Engineer: Which surface of the target does the binder cover? The target is RuvC, a crossover junction endodeoxyribonuclease from PVC group bacteria, and the binder is a nanobody.

Target sequence: MPRRRGPWCNSSRRSKIWTTSRVCIATRISLTSWLPSFRSSKVGERADVVILGVDASLRCTGLAVVQLRGSSLSAVHHEVVRNSSRLSHGECLLRLYRRLREVIGEHHPSAVVLESAFYRRNVRTAITLGEARGVVLAAAAESGVGVFEYSPREIKLAMVGSGAAHKSQVSYMVQGVLSLPSPPPEDAADAFAAAICHAHRLSAP

Starting nanobody: QVQLQESGGGLVQAGGSLRLSCAASGSISSFFLMTWYRQAPGKQREWVATMGNKGKLFYASSVEGRFTLSRDNAKNTVYLQMNSLKPEDTAVYYCNLFQGGKFYWGQGTQVTVSS

The two are predicted to dock like this:
Amino acid sequence: MPRRRGPWCNSSRRSKIWTTSRVCIATRISLTSWLPSFRSSKVGERADVVILGVDASLRCTGLAVVQLRGSSLSAVHHEVVRNSSRLSHGECLLRLYRRLREVIGEHHPSAVVLESAFYRRNVRTAITLGEARGVVLAAAAESGVGVFEYSPREIKLAMVGSGAAHKSQVSYMVQGVLSLPSPPPEDAADAFAAAICHAHRLSAP
Amino acid sequence: QVQLQESGGGLVQAGGSLRLSCAASGSISSFFLMTWYRQAPGKQREWVATMGNKGKLFYASSVEGRFTLSRDNAKNTVYLQMNSLKPEDTAVYYCNLFQGGKFYWGQGTQVTVSS
Repeated sequence: MPRRRGPWCNSSRRSKIWTTSRVCIATRISLTSWLPSFRSSKVGERADVVILGVDASLRCTGLAVVQLRGSSLSAVHHEVVRNSSRLSHGECLLRLYRRLREVIGEHHPSAVVLESAFYRRNVRTAITLGEARGVVLAAAAESGVGVFEYSPREIKLAMVGSGAAHKSQVSYMVQGVLSLPSPPPEDAADAFAAAICHAHRLSAP
Repeated sequence: QVQLQESGGGLVQAGGSLRLSCAASGSISSFFLMTWYRQAPGKQREWVATMGNKGKLFYASSVEGRFTLSRDNAKNTVYLQMNSLKPEDTAVYYCNLFQGGKFYWGQGTQVTVSS
């Protein structure tokens, strides 16, 4: 019985996916409405940019929404999408997908930000991370929102100027730099760090 | 409100050294990030180095071992010591301060490394 076939790995290479900061998928959204805003940091510019940071994971995905208005960055929303160990992988991914759609629909981000994929020693961990990341990519694509990826090192520097050795220290730094009333949960703090990393790049004149 | 002033750029031969300064004209919070970025002609801005709260230092791999951050608290100034410069380091260098939910940028200083 023939099983299946090949997937749809389109090998016609092409187009250049390029950024100087590792990986950026900015070409998935209308460039005219997005890229010109990046270059206009002038006094009096009123472009509001909403950024959704995502710390993707099968069972504890962090979500953080920030708004950049001129040079001012404020926290809008954060949460953790928690999935019980009783849920199958498919159920976890479906809950993550649905929640992402709701957050995107409510806050209308112009960018979704992820940590770049790294080689992992554990194949199972790499696969489950890829599953969660795939859901984020699909939800963003469905809504026409560009996805930006940054290395762990780039994201770490958005927050690691404190020498944060543990995730709880990242929460404390996020609280401090954004003046939050309380520290966010650790996974949401990591999502904030990704969003802040992107906001740094957007804030440049 | 804080204003940042970069200085110390210039023309130098490959293998040479420069020290950039980023002077802040206002209060620096106890929670802050001070970052150097650079932008070469026709390229996107690139992260170079970050000094964070409590003086932790982080560097891009392309500059690690050659560039060193330091701070003079009395002068409210962060320095970027750039040694063993290469033509690839040619760029406008910008400093950024992030504190209190706000980004502050300097106007940039040109560094040109000739071969």

Analyst: It covers a mostly helical surface, including target Arg153, Met173, Val177 and His200, plus the loop and strand at Ser71 to Leu73. All three CDR loops and some framework residues take part. Numbering is sequential along each chain, with no antibody scheme. Every structure and binding effect here is computed, and none is measured.

Engineer: Binder Gly101, in CDR3, forms backbone hydrogen bonds with target Leu73 and Val177. Is predicted binding gained or reduced with G101W?

Analyst: Greatly reduced, so the starting design remains the baseline. The mutant has no reliable docked position. Probably the close backbone pairing leaves no room for an indole ring.

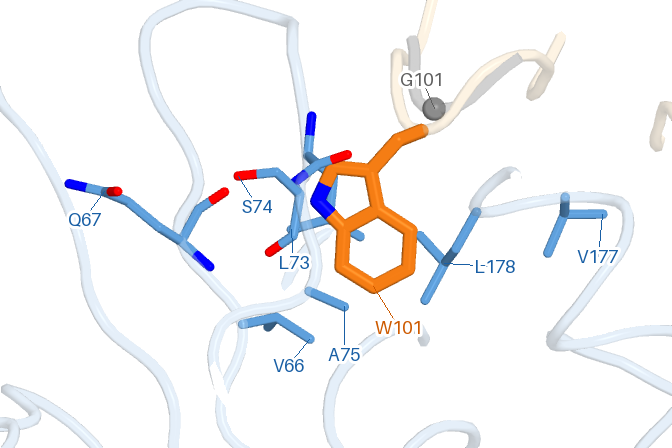
G101W laid onto the earlier pose, with the old residue gray, the new one orange and target residues, including Leu73 and Val177, blue. Each close-up shows one of several predicted models, with close polar atoms joined by dashes; only those that persist from model to model count as bonds in the text.

Engineer: Binder Leu57, in CDR2, has no lasting contact with the target. After L57T, does predicted binding go down?

Analyst: No, it goes up, and this mutant becomes the baseline. Threonine makes no consistent contact either, so the contacts don't explain the gain.

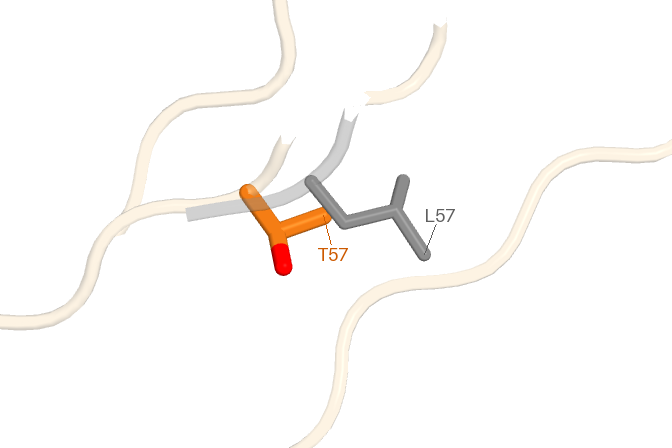
L57T, with no target residue close enough to draw.

Engineer: Binder Phe31, in CDR1, rests against target Met173 and Gly176, while Lys56, in CDR2, grazes target Val160. What happens if we go with F31L and K56A?

Analyst: Modelled binding gets weaker, and both are dropped. Leu31 only brushes target Met173, Gly176 and Val177, and Ala56 skims Gly161. Binder Asn53 loses Met173, though binder Arg45 gains a hydrogen bond to the target's Ser203 backbone. Looser packing around Met173 may be responsible, but neither mutation is isolated.

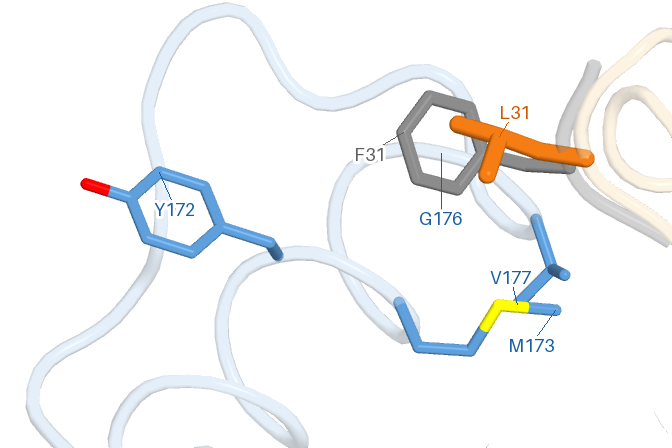
F31L beside target Met173, Gly176 and Val177.

Engineer: Binder Gly101 pairs with the backbone of target Leu73 and Val177. Which direction does predicted affinity move with G101D?

Analyst: Steeply downward, so glycine stays. No dependable pose emerges. Even a modest side chain may crowd the pairing, and burying a charge there would add to the cost.

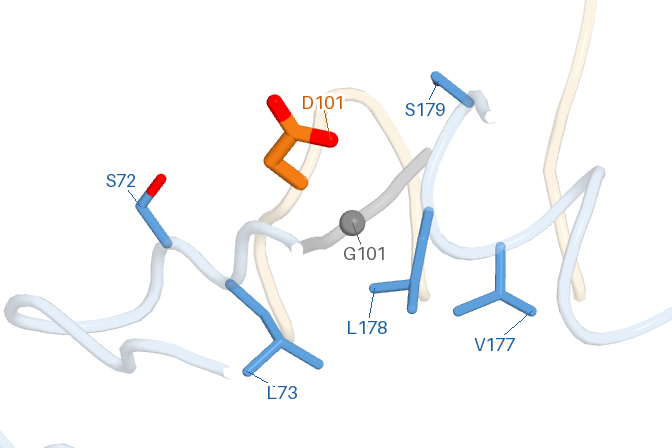
G101D near target Leu73, Val177 and Leu178.

Engineer: Binder Gly52, in CDR2, just reaches target Val160, and Lys102, in CDR3, lies against target Ser71. Describe the change in predicted affinity from G52L with K102R.

Analyst: It rises, and both join the baseline. Leu52 settles against Val160, while Arg102 keeps the Ser71 contact and adds a hydrogen bond to it. Binder Trp47 and Thr50 gain target Lys156, though binder Leu33 loses Met173 and binder Phe58 loses Val160. The hydrophobic contact, the hydrogen bond or both could account for the gain.

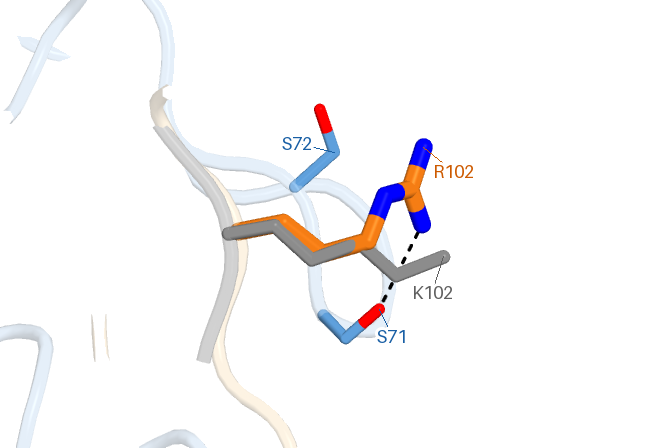
K102R beside target Ser71 and Ser72.

Engineer: Binder Leu33, in CDR1, sits against target Leu157. Is predicted binding gained or reduced with L33Y?

Analyst: Reduced, so leucine stays. Tyr33 makes only glancing contact with target His200, and binder Leu52 loses Val160. The larger, more polar ring probably fits this hydrophobic patch poorly.

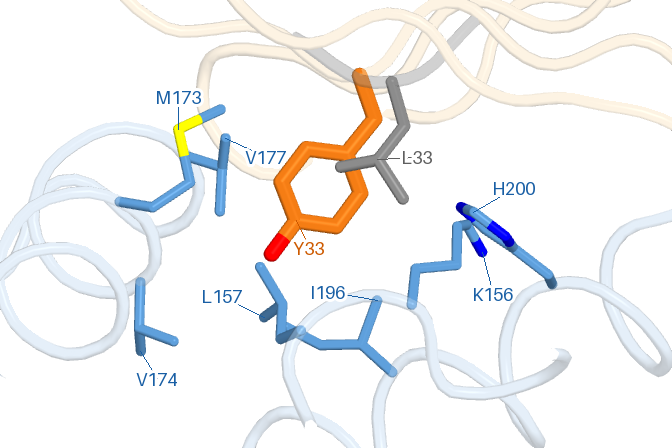
L33Y among target Leu157, Met173 and His200.

Engineer: Binder Phe31 covers target Met173, Gly176 and Val177, and Asn53, in CDR2, also meets Met173. After F31W with N53S, does predicted binding go down?

Analyst: Yes, a long way, and neither is kept. The mutant cannot be placed on the target with confidence. Tryptophan may be too bulky against this helix, although shortening residue 53 could also matter.

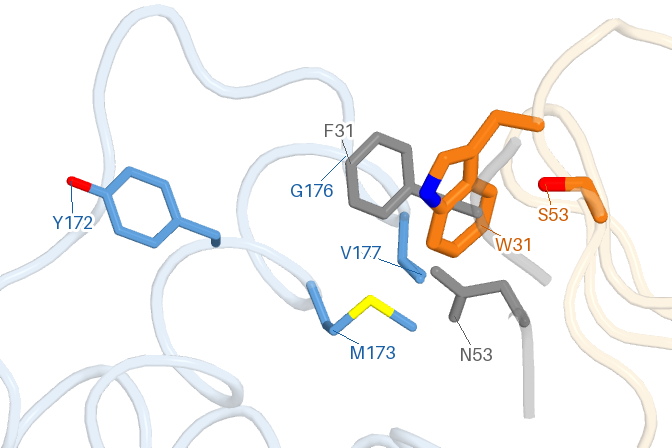
F31W and N53S near target Tyr172, Met173, Gly176 and Val177.

Engineer: Binder Leu52 touches target Val160, and Phe98, in CDR3, nestles among target Leu73, Val177, Leu178 and Ile196. What happens with L52E and F98Y?

Analyst: Modelled binding gets much weaker, and the baseline stands. Glu52 has no stable contact, while Tyr98 hydrogen-bonds to the target's Ala158 backbone and lies against Val177 and His200. The pose shifts, with binder Phe31 and Leu33 losing contacts as Phe32 and Trp47 gain others. Both mutations put polar groups on hydrophobic surfaces, so either could be costly.

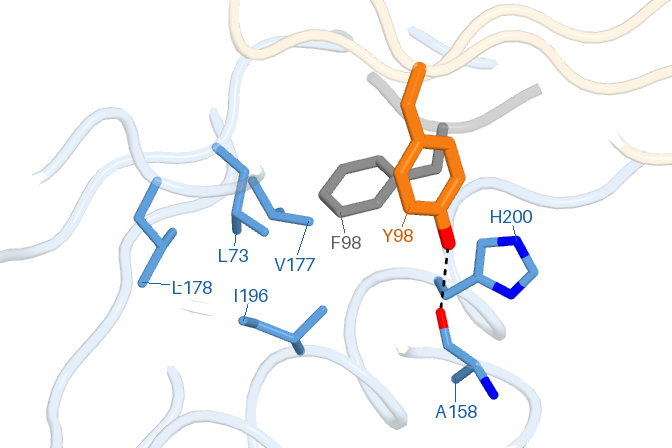
F98Y among target Leu73, Ala158, Val177 and His200.

Engineer: Binder Gly101 still bridges the backbones of target Leu73 and Val177. Which direction does predicted affinity move with G101F?

Analyst: Sharply downward, with no trustworthy pose, so it is discarded. Since a hydrophobic ring fares as poorly as aspartate, the problem is probably space or backbone shape.

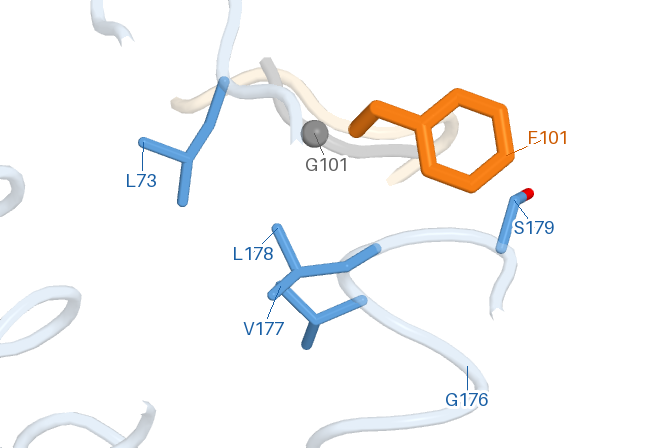
G101F near target Leu73, Val177 and Ser179.

Engineer: Binder Phe58, in CDR2, leans on target Met159, and Gly100, in CDR3, shares a backbone hydrogen bond with target Val177. Describe the change in predicted affinity from F58G with G100R.

Analyst: It rises, making this the baseline. Gly58 hardly reaches Met159, Arg100 keeps the backbone bond, and binder Leu52 gains target Met173. Removing the ring may let CDR2 settle better, but this mutant alone cannot assign the credit.

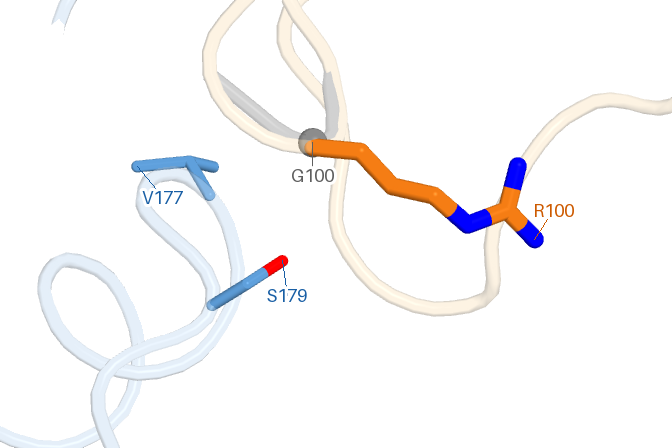
G100R beside target Val177 and Ser179.

Engineer: Binder Thr50, in CDR2, has no persistent contact. Phe103, in CDR3, lies against target Leu68, Ser71, Leu73, Ala199, His200 and Ser203, and pairs with the Ser71 backbone. Is predicted binding gained or reduced with T50Q and F103W?

Analyst: Greatly reduced, so neither stays. Gln50 meets target Val160 and hydrogen-bonds to the Gly161 backbone. Trp103 keeps the Ser71 pairing and reaches Ile196, but loses Leu68. Meanwhile binder Phe31, Trp47 and Leu52 lose target Met173, Arg153 and Val160, respectively. Either larger side chain may make its local contacts at the expense of the wider fit.

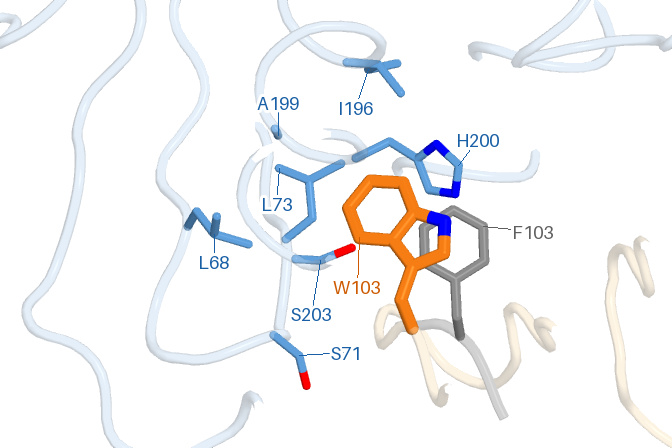
F103W among target Leu68, Leu73, Ile196 and His200.

Engineer: Binder Leu52 now contacts target Met159, Val160 and Met173. After L52F, does predicted binding go down?

Analyst: No, it stays about level, and the baseline keeps leucine. Phe52 holds those contacts and adds target Ala158 and Gly161. Leucine may already supply most of the useful hydrophobic cover.

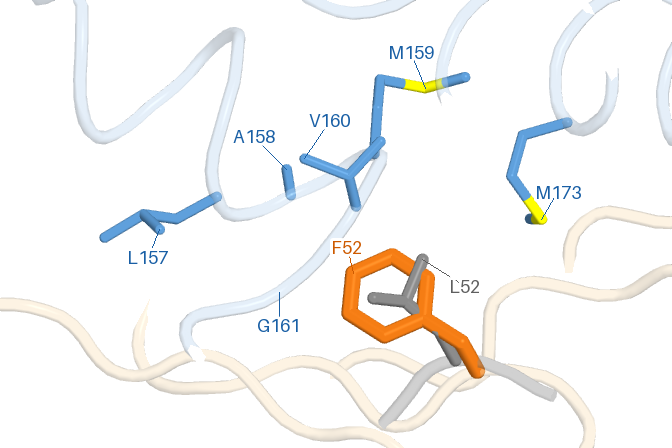
L52F beside target Met159, Val160 and Met173.

Engineer: Binder Phe31 rests on target Met173 and Gly176. What happens if we go with F31I?

Analyst: Modelled binding improves, and isoleucine enters the baseline. It touches the same residues, while binder Ser61 gains target Arg153. Its compact shape, branched near the backbone, may seat better against the helix.

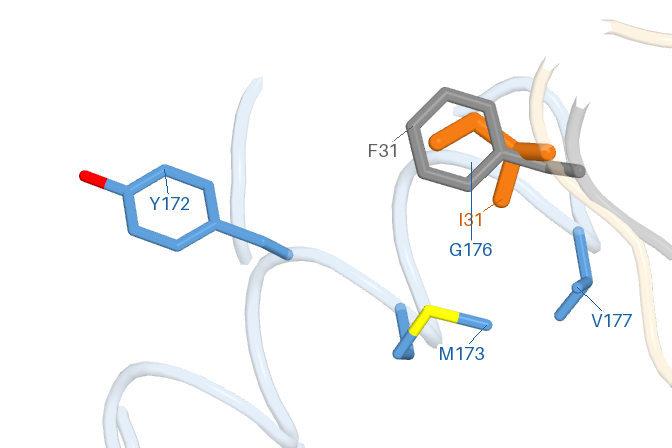
F31I beside target Met173 and Gly176.

Engineer: Binder Ile31 touches target Met173 and Gly176, and binder Thr57 now hydrogen-bonds through its backbone to target Ser162. Which direction does predicted affinity move with I31L and T57S?

Analyst: Downward, so both are dropped. Leu31 keeps Gly176 but loses Met173, Ser57 only skims target Gly161 and Ser162, and binder Ser61 loses Arg153. Each mutation removes a branch next to the backbone, which may loosen its loop, but their effects cannot be separated.

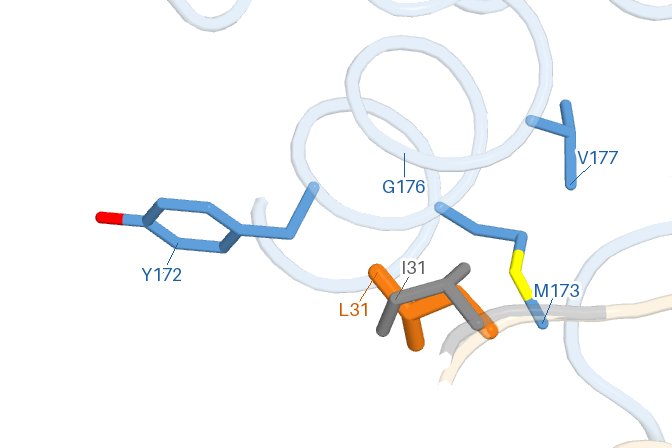
I31L near target Met173, Gly176 and Val177.

Engineer: Binder Thr50 now meets target Ala158, while binder Arg102 lies against target Ser71 and hydrogen-bonds to it and Ser72. Describe the change in predicted affinity from T50F with R102N.

Analyst: It falls, leaving the baseline unchanged. Phe50 contacts target Lys156 and Met159, and Asn102 scarcely reaches the serines. Binder Leu33 trades Met159 and Met173 for Lys156 and Leu157, and binder Trp47 loses Leu157. Asparagine may be too short, the new ring may disturb its neighbours, or both.

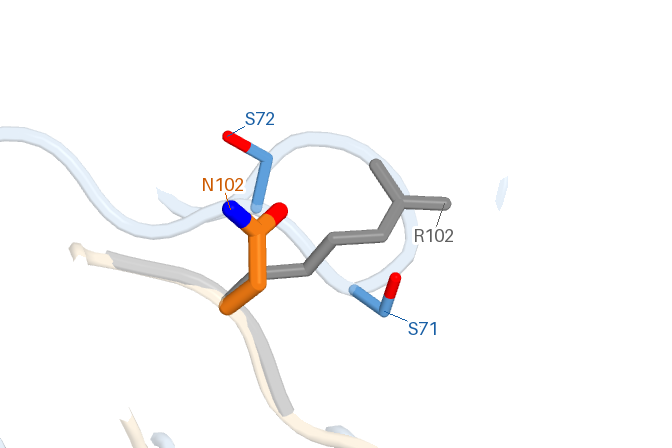
R102N beside target Ser71 and Ser72.

Engineer: In this baseline, binder Gly101 retains its backbone bonds to target Leu73 and Val177. Is predicted binding gained or reduced with G101W here?

Analyst: Greatly reduced, and glycine stays. The mutant adopts a different pose, where Trp101 hydrogen-bonds to target Ser71 and His200 and lies against Leu73, Ile196, His200 and Ser203. Those contacts apparently cannot replace the original backbone pairing.

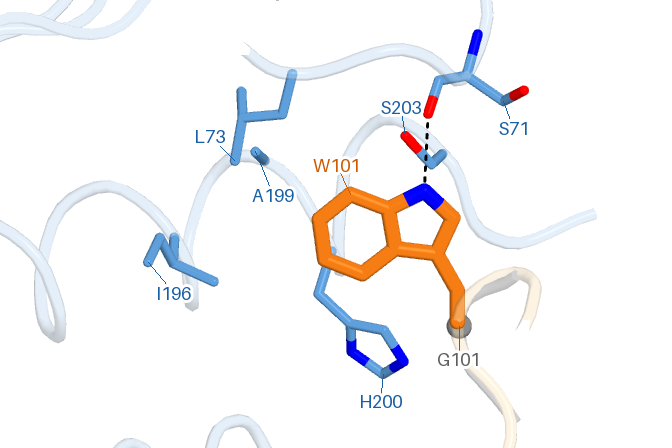
G101W near target Ser71, Leu73 and His200, with the old binder laid onto the new pose.

Engineer: Binder Ile31 sits on target Met173 and Gly176, with binder Gly101 paired to Leu73 and Val177. After I31N with G101L, does predicted binding go down?

Analyst: Yes, by a wide margin, so neither is kept. The nanobody docks differently, with Asn31 making no lasting contact and Leu101 touching target Leu73 and His200, its backbone hydrogen-bonded to the latter. Losing glycine is probably enough, given the other mutants there, but a polar residue at 31 may contribute.

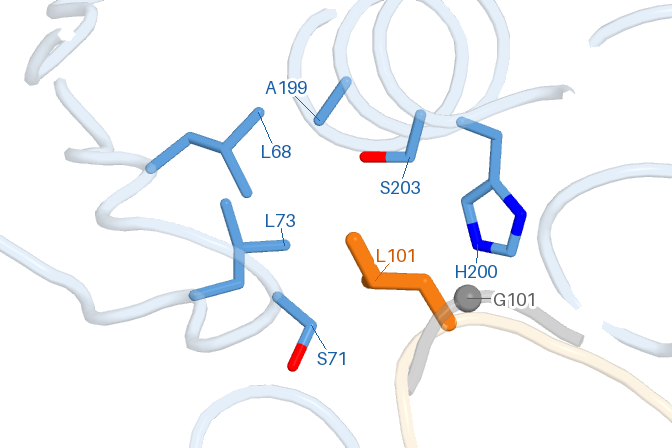
G101L near target Leu73 and His200, with the old binder laid onto the new pose.

Engineer: Binder Arg100 makes a backbone hydrogen bond with target Val177. What happens with R100G?

Analyst: Very little. Predicted binding is roughly unchanged, and the baseline keeps arginine. Glycine makes the same bond, and binder Tyr37 gains a hydrogen bond to target Arg201. The side chain at 100 seems dispensable, which suggests that F58G drove the earlier paired gain.

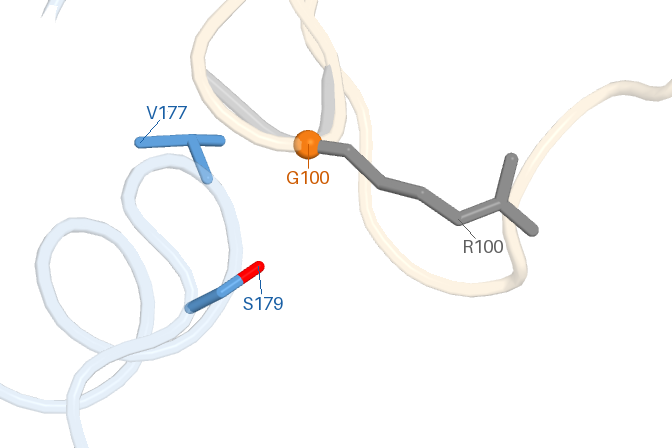
R100G beside target Val177 and Ser179.

Engineer: Which design comes out best overall?

Analyst: The one carrying F31I, G52L, L57T, F58G, G100R and K102R. It is predicted to bind far better than the start, and its interface is modelled with confidence.

Final sequence: QVQLQESGGGLVQAGGSLRLSCAASGSISSIFLMTWYRQAPGKQREWVATMLNKGKTGYASSVEGRFTLSRDNAKNTVYLQMNSLKPEDTAVYYCNLFQRGRFYWGQGTQVTVSS

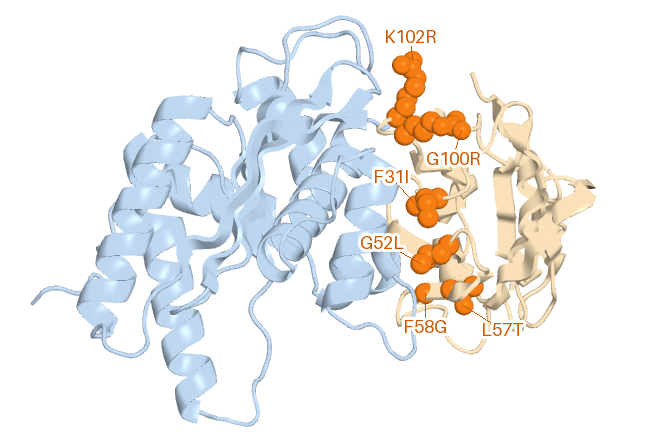
The whole final complex, with the target pale blue, the binder pale orange and side chains that differ from the start as orange spheres.

Engineer: What does this target want from a binder?

Analyst: The predictions favor a CDR3 whose backbone pairs with target Ser71, Leu73 and Val177, with glycine at binder position 101 above all. Around it, binder Phe98 and Phe103 cover the largely hydrophobic surface near target Leu73, and a long hydrogen-bond donor, Arg102, reaches target Ser71 and Ser72. Position 100 accepts glycine or arginine.

Around target Met159, Val160 and Met173, they favor hydrophobic binder residues: isoleucine at 31, leucine at 33, and leucine or phenylalanine at 52. Threonine suits 57, and glycine probably suits 58. Framework Trp47 and Glu64 engage target Arg153, the latter through a salt bridge, and Trp105 engages target Ser203, though no mutant tests these.

The predictions argue most clearly against replacing Gly101, and also against tyrosine at 33. With less certainty, because the mutations come in pairs, they disfavor leucine, tryptophan or asparagine at 31, extra bulk at 50 or 103, added polarity at 52 or 98, and a short side chain at 102.